# Shaping a nanobody against a bacterial transporter

The target is a bacterial transporter, or possibly one domain of it.

Target sequence: MSQFIATIKKINSIDSLNIVEFSFCNQTLKMMSLDLSKDVQIDKKVKLSVNPSNIIIAKDFFGEISLSNQLVATINSIENGELLSSVILNIENIYFESIITVDSSKRMNLQKGDKVTMLIKASNLSIEEILND

Starting nanobody, numbered sequentially along the chain: QVQLVESGGGLVQPRGSLRLSCAASGFGPDFPYYSWYRQAPGKEREMVSTIFLIIGTINYSDSVKGRFTISRDNAKNTVYLHMNSLKPEDTAVYYCNALGSSSEPWGQGTQVTVSS

Here is the predicted structure of the unmutated complex.
């Protein structure tokens, strides 16, 4: 699991549906959840997680895409296995692992230093822990 | 936060074996890979071995291929470097590192000395 720390900034709820907004590296992230702990409160820091296979990479993409979380990142490294590639993304010295097929990595010609967009669907982002200092 | 602590070094005879350990302590995120590096006096730090946890790829430097084996014990959250057929040239301080680890800058490492 790729994990990182963010600060809760907004919570919008209708019945069981919650849209939580976070601040991360001066950017906004959104999480959609059908189950939210009462301890999830504005200004608390949380540890967020996302499955590496749910981190999507867009390179030289021009258009609209419905994925709520669109973050500028730089490729730090690429390791090609037999079927899968591990792509390490860097956002302000915070690192994320994206797992894609090796065919996709090669087709996109992903290289260290590439400026890309990291894409995460709001429903694929989860709170792992609420940090209560 | 999370710290990576190296252990298992020592003095060993040529052609001997050692097992180094890299233990993660504290609370923190999962790491995509673990690496062993080494630095001999007066030399630059060089990569020894890397293990990628999800894709399963293992890399070794040419100088250690066939002699060293990297492995992971998920239950103990520990990465090992099994060193066999040790040579005087393997004498160095050995360090472990993981991407996103709080062990930057490099810690104290574990000394491996191979002598006659």
């Amino acid at each position: 699991m790729s994990q990182f720390i963010a600060t809760i900034k907004k919570i919008n709820s209708i019945d069981s549906l919650n849209i939580v907004e976070f601040s991360f590296c001066n950017q906004t992230l959104k999480m959609m959840s059908l189950d939210l702990s009462k301890d999830v409160q504005i200004d608390k820091k949380v540890k967020l997680s996302v499955n590496p296979s749910n981190i999507i990479i867009a390179k030289d993409f021009f258009g609209e895409i419905s994925l709520s979380n669109q973050l500028v990142a730089t490729i730090n490294s690429i390791e090609n296995g037999e079927l899968l590639s591990s792509v390490i993304l860097n956002i302000e010295n915070i690192y994320f692992e994206s797992i894609i097929t090796v065919d996709s990595s090669k087709r996109m010609n992903l290289q260290k230093g590439d400026k890309v967009t990291m894409l995460i669907k709001a429903s694929n982002l989860s709170i792992e822990e609420i940090l209560n200092d | 936060q999370v710290q990576l602590v190296e252990s298992g070094g020592g003095l060993v005879q040529p052609r001997g074996s050692l097992r180094l350990s890299c233990a993660a302590s504290g609370f923190g995120p999962d790491f995509p890979y673990y690496s062993w590096y080494r630095q001999a006096p007066g030399k630059e730090r060089e990569m020894v071995s890397t293990i990628f946890l999800i894709i399963g790829t293992i890399n070794y430097s040419d100088s250690v291929k066939g002699r060293f084996t990297i492995s992971r014990d998920n239950a103990k959250n520990t990465v090992y470097l099994h060193m066999n057929s040790l040579k005087p040239e393997d004498t160095a301080v050995y360090y472990c590192n993981a991407l996103g680890s709080s062990s930057e800058p490099w810690g104290q490492g574990t000394q491996v000395t191979v002598s006659s």

Every complex described here is a computed model, and every binding outcome is predicted rather than measured.

## CDR2 at target Glu79, and the neighbouring loops

The first candidate, Phe52Asp with Ile55Val, is predicted to underperform the starting design. In CDR2, Phe52 rests against target Glu79 and Ser86, while Ile55 touches both of these and Leu84. The variant cannot be placed reliably on the target. A negative aspartate beside Glu79 may be unfavourable, but valine also removes a carbon from a contacting side chain.

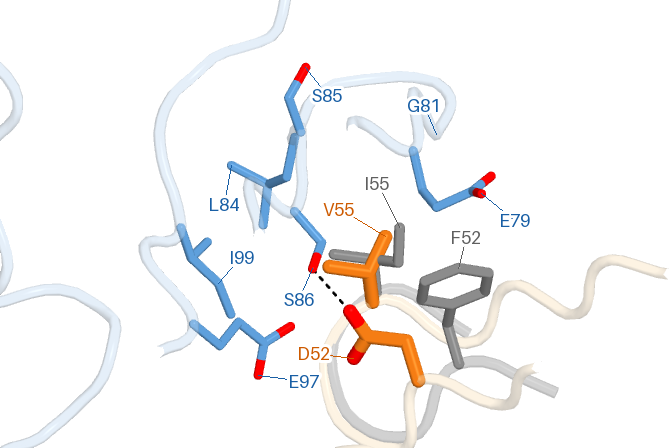
Phe52Asp and Ile55Val, with old side chains gray, new ones orange, and target residues including Glu79, Leu84 and Ser86 blue. Dashes in these pictures mark polar contacts in a single prediction; the description keeps to bonds found in a majority of the models.

With Phe27Leu, Phe52Tyr and Gly100Arg introduced instead, predicted affinity falls. Neither Phe27 in CDR1 nor Gly100 in CDR3 touches the target consistently, so the added hydroxyl at binder position 52 is a tempting culprit. However, the modelled complex is uncertain, and residues outside an interface can still shape its loops.

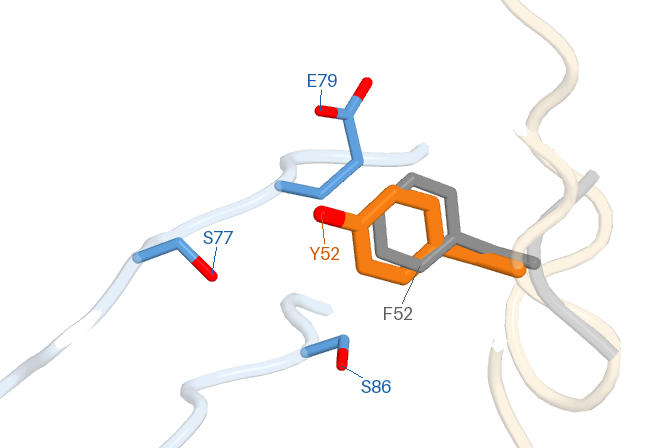
Phe52Tyr beside target Ser77, Glu79 and Ser86.

Modelling Pro29Asn, Ile55Leu and Leu99Phe suggests poorer binding. Pro29 in CDR1 only grazes target Gln3, whereas Leu99 in CDR3 lies against target Ile88 and Tyr95. Both leucine at 55 and phenylalanine at 99 remain hydrophobic, yet no dependable binding arrangement emerges, and the starting design stays.

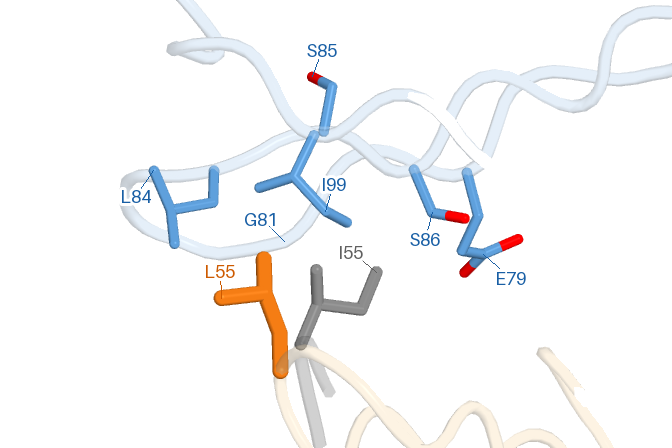
Ile55Leu, overlaid on the earlier pose, near target Glu79, Leu84 and Ser86.

Predicted affinity for the Phe52Trp and Thr57Ser candidate goes up, making it the running best. Both positions touch target Glu79 before and after. Position 52 loses its contact with target Ser86 in this model, and binder Asn59 loses its hydrogen bond to Glu79, so the contacts do not explain the gain. Perhaps the smaller serine leaves room for the larger ring.

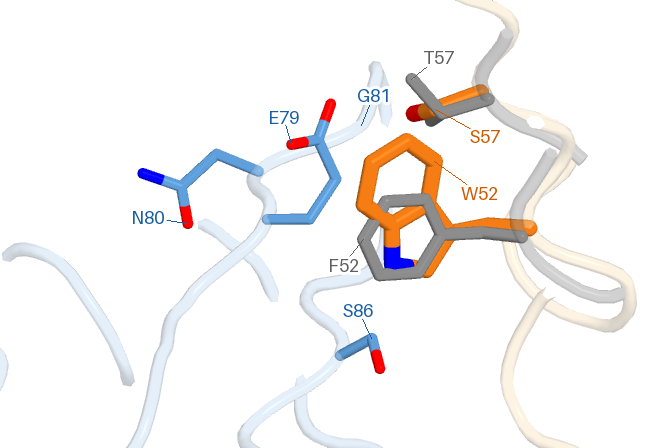
Phe52Trp and Thr57Ser with target Glu79, Asn80, Gly81 and Ser86.

## CDR1 and the target's amino terminus

A candidate adding Pro29Val, Phe31Pro and Asn59Val is predicted to outperform the running best, and all three mutations carry forward. Pro29 by now sits against target Gln3, and valine reaches Met1 as well. Binder position 31 still has no consistent contact, and position 59 still only brushes target Glu79. The extra hydrophobic contact may help, as may relocating a stiff proline within CDR1, but their effects cannot be separated.

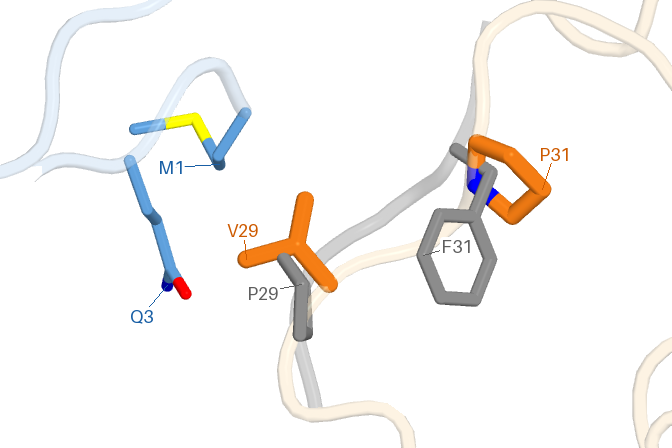
Pro29Val and Phe31Pro with target Met1 and Gln3.

## CDR2 and the strands bearing target Ser86 and Ile99

With Ile54Pro, Ile55Leu and Ser57Tyr introduced, predicted affinity falls sharply. In the running best, Ile54 contacts target Pro52 and Ile99, Ile55 nestles against target Glu79, Leu84, Ser85 and Ser86, and Ser57 meets Glu79. The variant finds no convincing fit. Proline restricts the backbone and tyrosine adds bulk, either of which could disturb this loop.

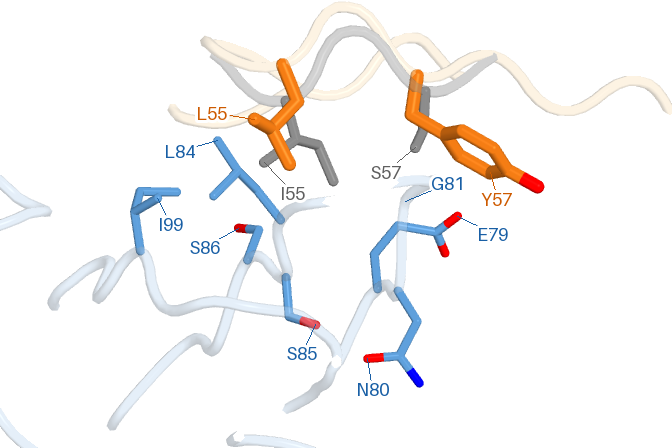
Ile55Leu and Ser57Tyr, overlaid on the earlier pose, near target Glu79, Leu84 and Ser86.

Evaluating Pro32Arg with Ile55Lys suggests much poorer predicted binding. Pro32 in CDR1 lies against target Ile88 and Glu97, so both mutations put a positive charge at a position near a glutamate. No trustworthy complex results, perhaps because long, charged side chains sacrifice more in nonpolar packing than they recover through attraction.

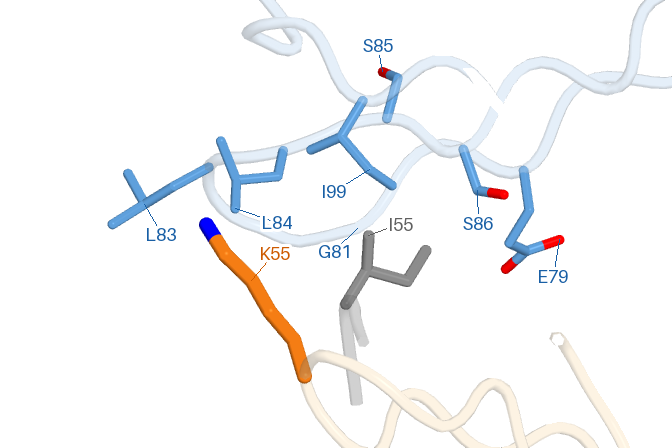
Ile55Lys, overlaid on the earlier pose, near target Glu79, Leu84 and Ile99.

Predicted affinity for the Ile54Pro and Ser57Thr candidate drops steeply, and its placement is unresolved. Threonine merely restores the starting residue beside target Glu79, which casts suspicion on the proline. It removes a backbone NH along with the side chain that reaches target Pro52 and Ile99, though it is not tested alone.

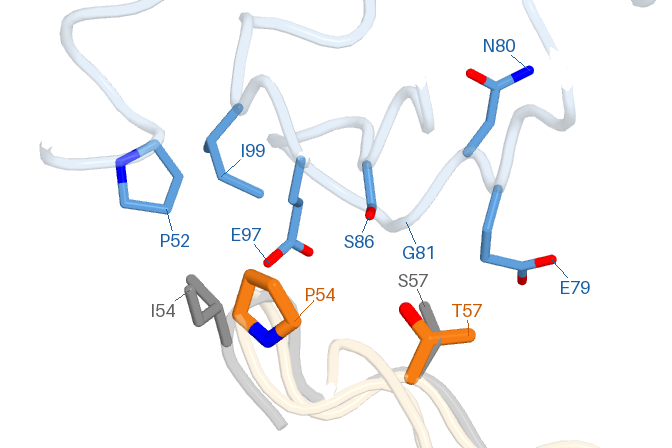
Ile54Pro and Ser57Thr with target Pro52, Glu79 and Ile99.

The pair Ile54Val and Ile55Val is predicted to underperform the running best. Val54 keeps target Ile99 but loses Pro52, while Val55 retains its predecessor's partners. Binder Ser57 even gains a hydrogen bond to target Glu79. Each valine is one carbon smaller than isoleucine, so looser packing may outweigh that new bond.

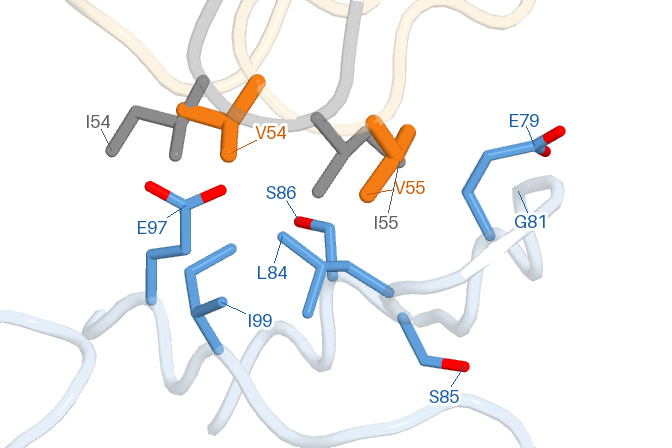
Ile54Val and Ile55Val with target Glu79, Leu84, Ser86 and Ile99.

With Ile55Phe alone, computed affinity falls a long way. Isoleucine's fit against target Glu79 and Leu84 through Ser86 gives way to an uncertain complex. This single mutation suggests that hydrophobicity is not enough here: a broad, flat ring probably cannot use the space that suits a compact, branched chain.

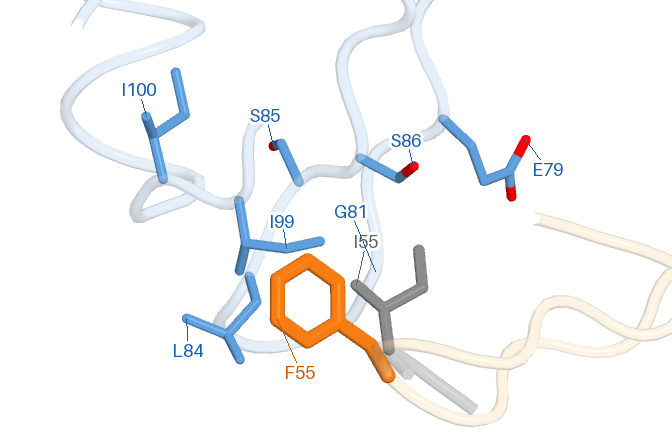
Ile55Phe, overlaid on the earlier pose, among target Glu79, Leu84, Ser85 and Ser86.

Modelling Ile55Gln suggests far weaker binding, with no settled position on the target. Glutamine is flexible and closer to isoleucine in size, but burying its amide without hydrogen-bond partners is costly. Together, the two single mutations imply that both shape and nonpolar character matter at this site.

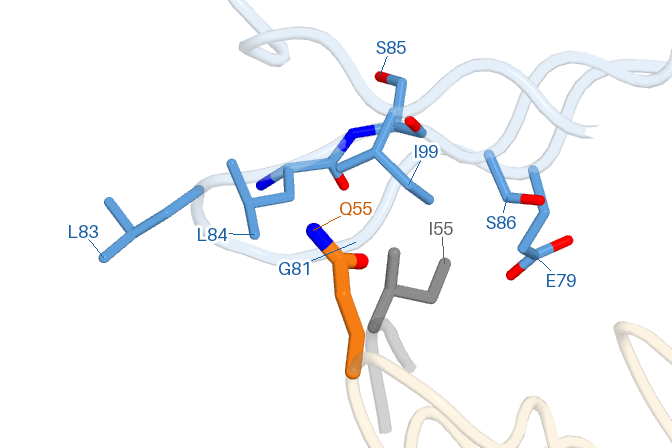
Ile55Gln, overlaid on the earlier pose, among target Glu79, Leu84, Ser85 and Ser86.

Predicted affinity for the Ile54Arg, Ile55Phe and Val59Leu candidate goes far down. Arginine brings charge to a position facing nonpolar target Pro52 and Ile99, while Val59 hardly reaches target Glu79. The new contacts cannot be read reliably, and since Ile55Phe is already damaging alone, the result says little about its companions.

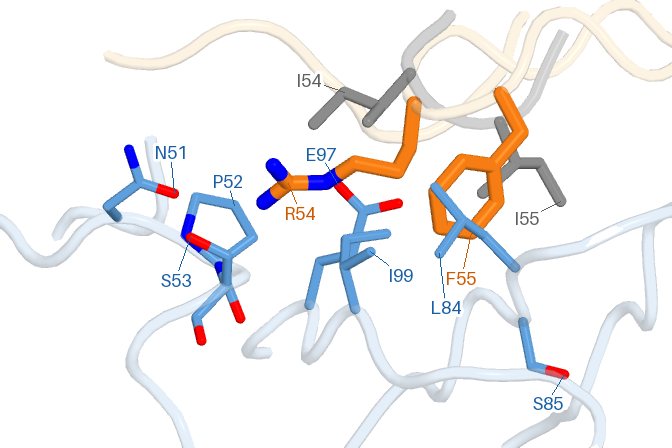
Ile54Arg and Ile55Phe, overlaid on the earlier pose, near target Pro52, Leu84 and Ile99.

## CDR1 and CDR2 together

Combining Pro32Ile, Ile55Val and Ser57Thr gives a binder expected to trail the running best. Ile32 keeps target Ile88 and Glu97, and Thr57 keeps target Glu79, but Val55 no longer reaches that glutamate. Elsewhere, binder Tyr33 gains contact with target Ile88, and binder Ser101 meets target Gln3 and hydrogen-bonds to its backbone. Additional contacts evidently need not mean a better fit, and the shortened side chain at 55 may cost more than they return.

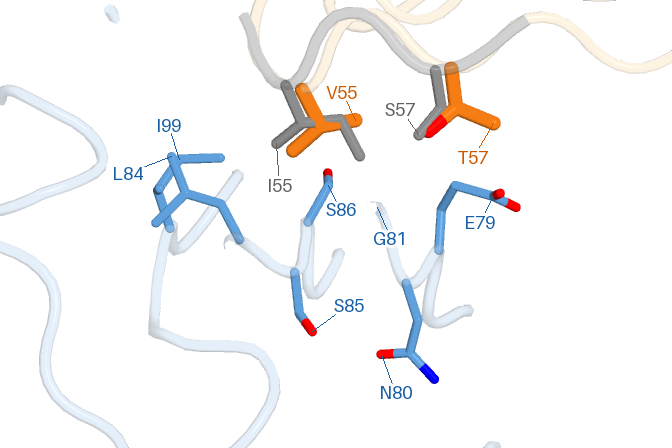
Ile55Val and Ser57Thr with target Glu79, Leu84, Ser85 and Ser86.

With Val29Ala, Ile54Thr and Ser57Gly introduced, predicted affinity plunges and no clear binding mode remains. All three trim side chains that touch the target: Val29 at Met1 and Gln3, Ile54 at Pro52 and Ile99, and Ser57 at Glu79. Lost packing is a plausible cause, and glycine may also loosen CDR2.

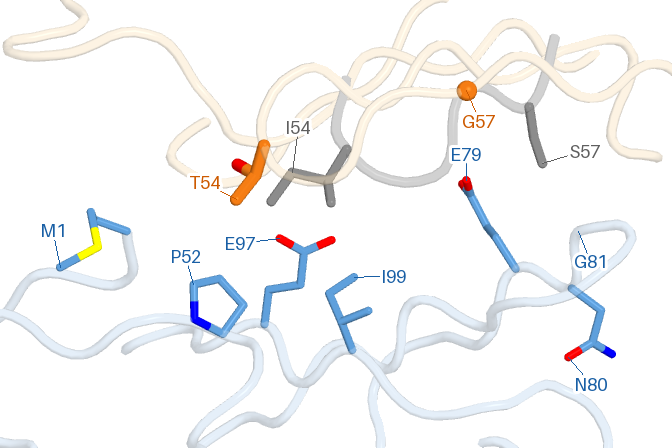
Ile54Thr and Ser57Gly with target Pro52, Glu79 and Ile99.

Modelling Val29Gly, Ile55His and Ser57Asn points to much poorer binding, again without a reliable complex. Glycine removes the side chain facing target Met1 and Gln3, and asparagine adds bulk beside target Glu79. Histidine is both ring-shaped and polar, two properties that already appear unwelcome at binder position 55.

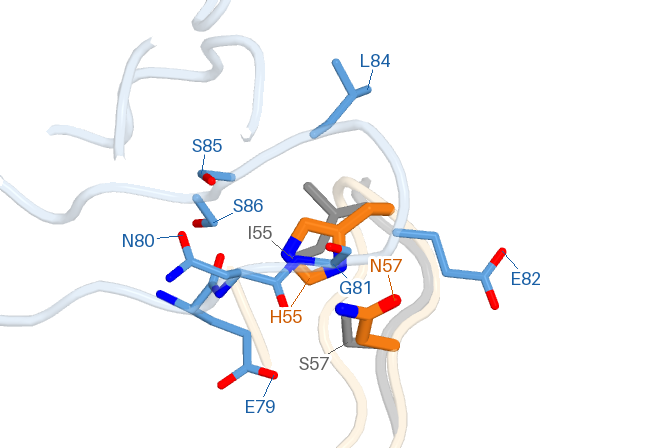
Ile55His and Ser57Asn, overlaid on the earlier pose, near target Glu79, Leu84 and Ser86.

## CDR1 and CDR3 at target Ile88 and Tyr95

Predicted affinity for Pro32Phe rises greatly, and this candidate becomes the running best. Where proline touches only target Ile88 and Glu97, phenylalanine also reaches Tyr95 and Phe96. Its ring probably covers a largely hydrophobic surface that proline is too small to span. The binder also shifts: its Ile55 exchanges target Leu84 for Ile99, and its Ser101 settles against target Gln3, hydrogen-bonding to that residue's backbone. The gain belongs to one mutation, although some of it may come through this repositioning.

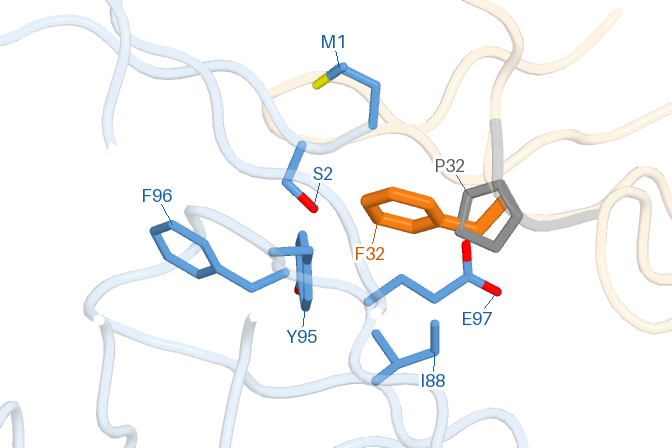
Pro32Phe with target Ile88, Tyr95, Phe96 and Glu97.

A candidate with Phe32Met and Leu99Tyr is predicted to fall far short of the running best. Met32 keeps the same partners as phenylalanine. Binder Leu99 now touches only target Tyr95, and tyrosine adds Ile88 and a hydrogen bond to Asn76. Binder Tyr33 and Ile54 pick up target Ile88 and Pro52 respectively, while Ile55 moves from target Ile99 back to Leu84. These contacts do not explain the loss. Flexible methionine may cover the surface less well than a ring, or tyrosine may strain the fit.

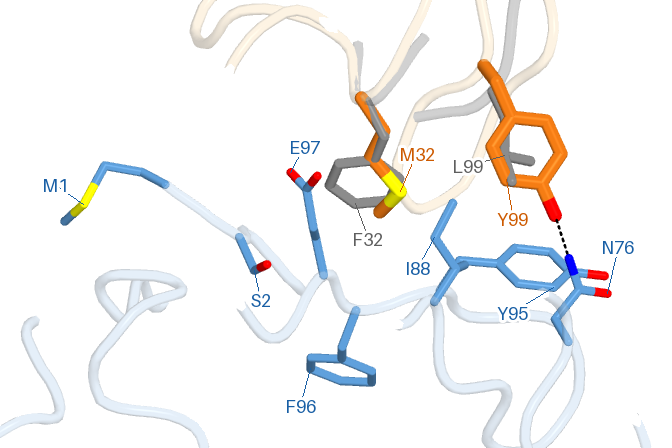
Phe32Met and Leu99Tyr with target Asn76, Ile88, Tyr95 and Phe96.

## The whole interface

The best design overall carries Pro29Val, Phe31Pro, Pro32Phe, Phe52Trp, Thr57Ser and Asn59Val. It is predicted to bind far better than the start, with a confidently modelled interface.

Final sequence: QVQLVESGGGLVQPRGSLRLSCAASGFGVDPFYYSWYRQAPGKEREMVSTIWLIIGSIVYSDSVKGRFTISRDNAKNTVYLHMNSLKPEDTAVYYCNALGSSSEPWGQGTQVTVSS

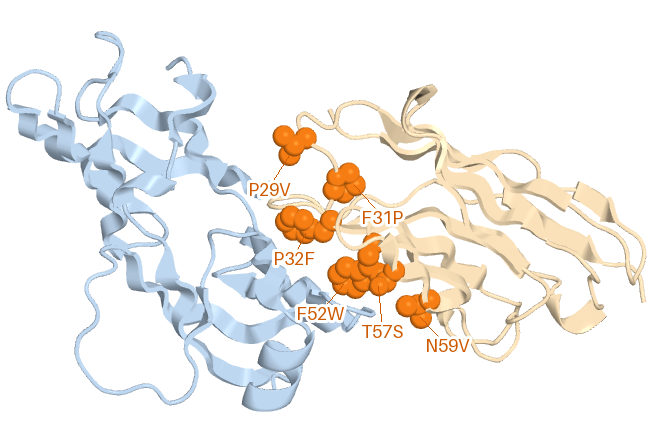
The final complex, with the target pale blue, the binder pale orange and side chains that differ from the start as orange spheres.

The predictions favour a binder that packs closely across the target's strands. The clearest gain comes from phenylalanine at binder position 32, covering target Ile88 and Tyr95 through Glu97. Tryptophan at 52, which in the final model touches target Glu79, Ser86 and Ile88, is favoured together with a small serine at 57 beside Glu79. Val29, against target Gln3, is supported only as part of a group with binder Pro31 and Val59.

They also favour keeping both CDR2 isoleucines, with Ile54 on target Ile99 and Ile55 on target Glu79, Ser85, Ser86 and Ile99. Every candidate that alters either is predicted to bind less well, although only Ile55Phe and Ile55Gln are tested alone. In CDR3, Leu99 rests on target Tyr95, and Ser101 hydrogen-bonds to the backbone of target Gln3 and Tyr95.

The changes most clearly disfavoured are an aromatic ring or a polar side chain at binder position 55. On the weaker evidence of combined mutations, the predictions also argue against shrinking or stiffening position 54, enlarging 57 or 99, and adding positive charge simply because a target glutamate lies nearby.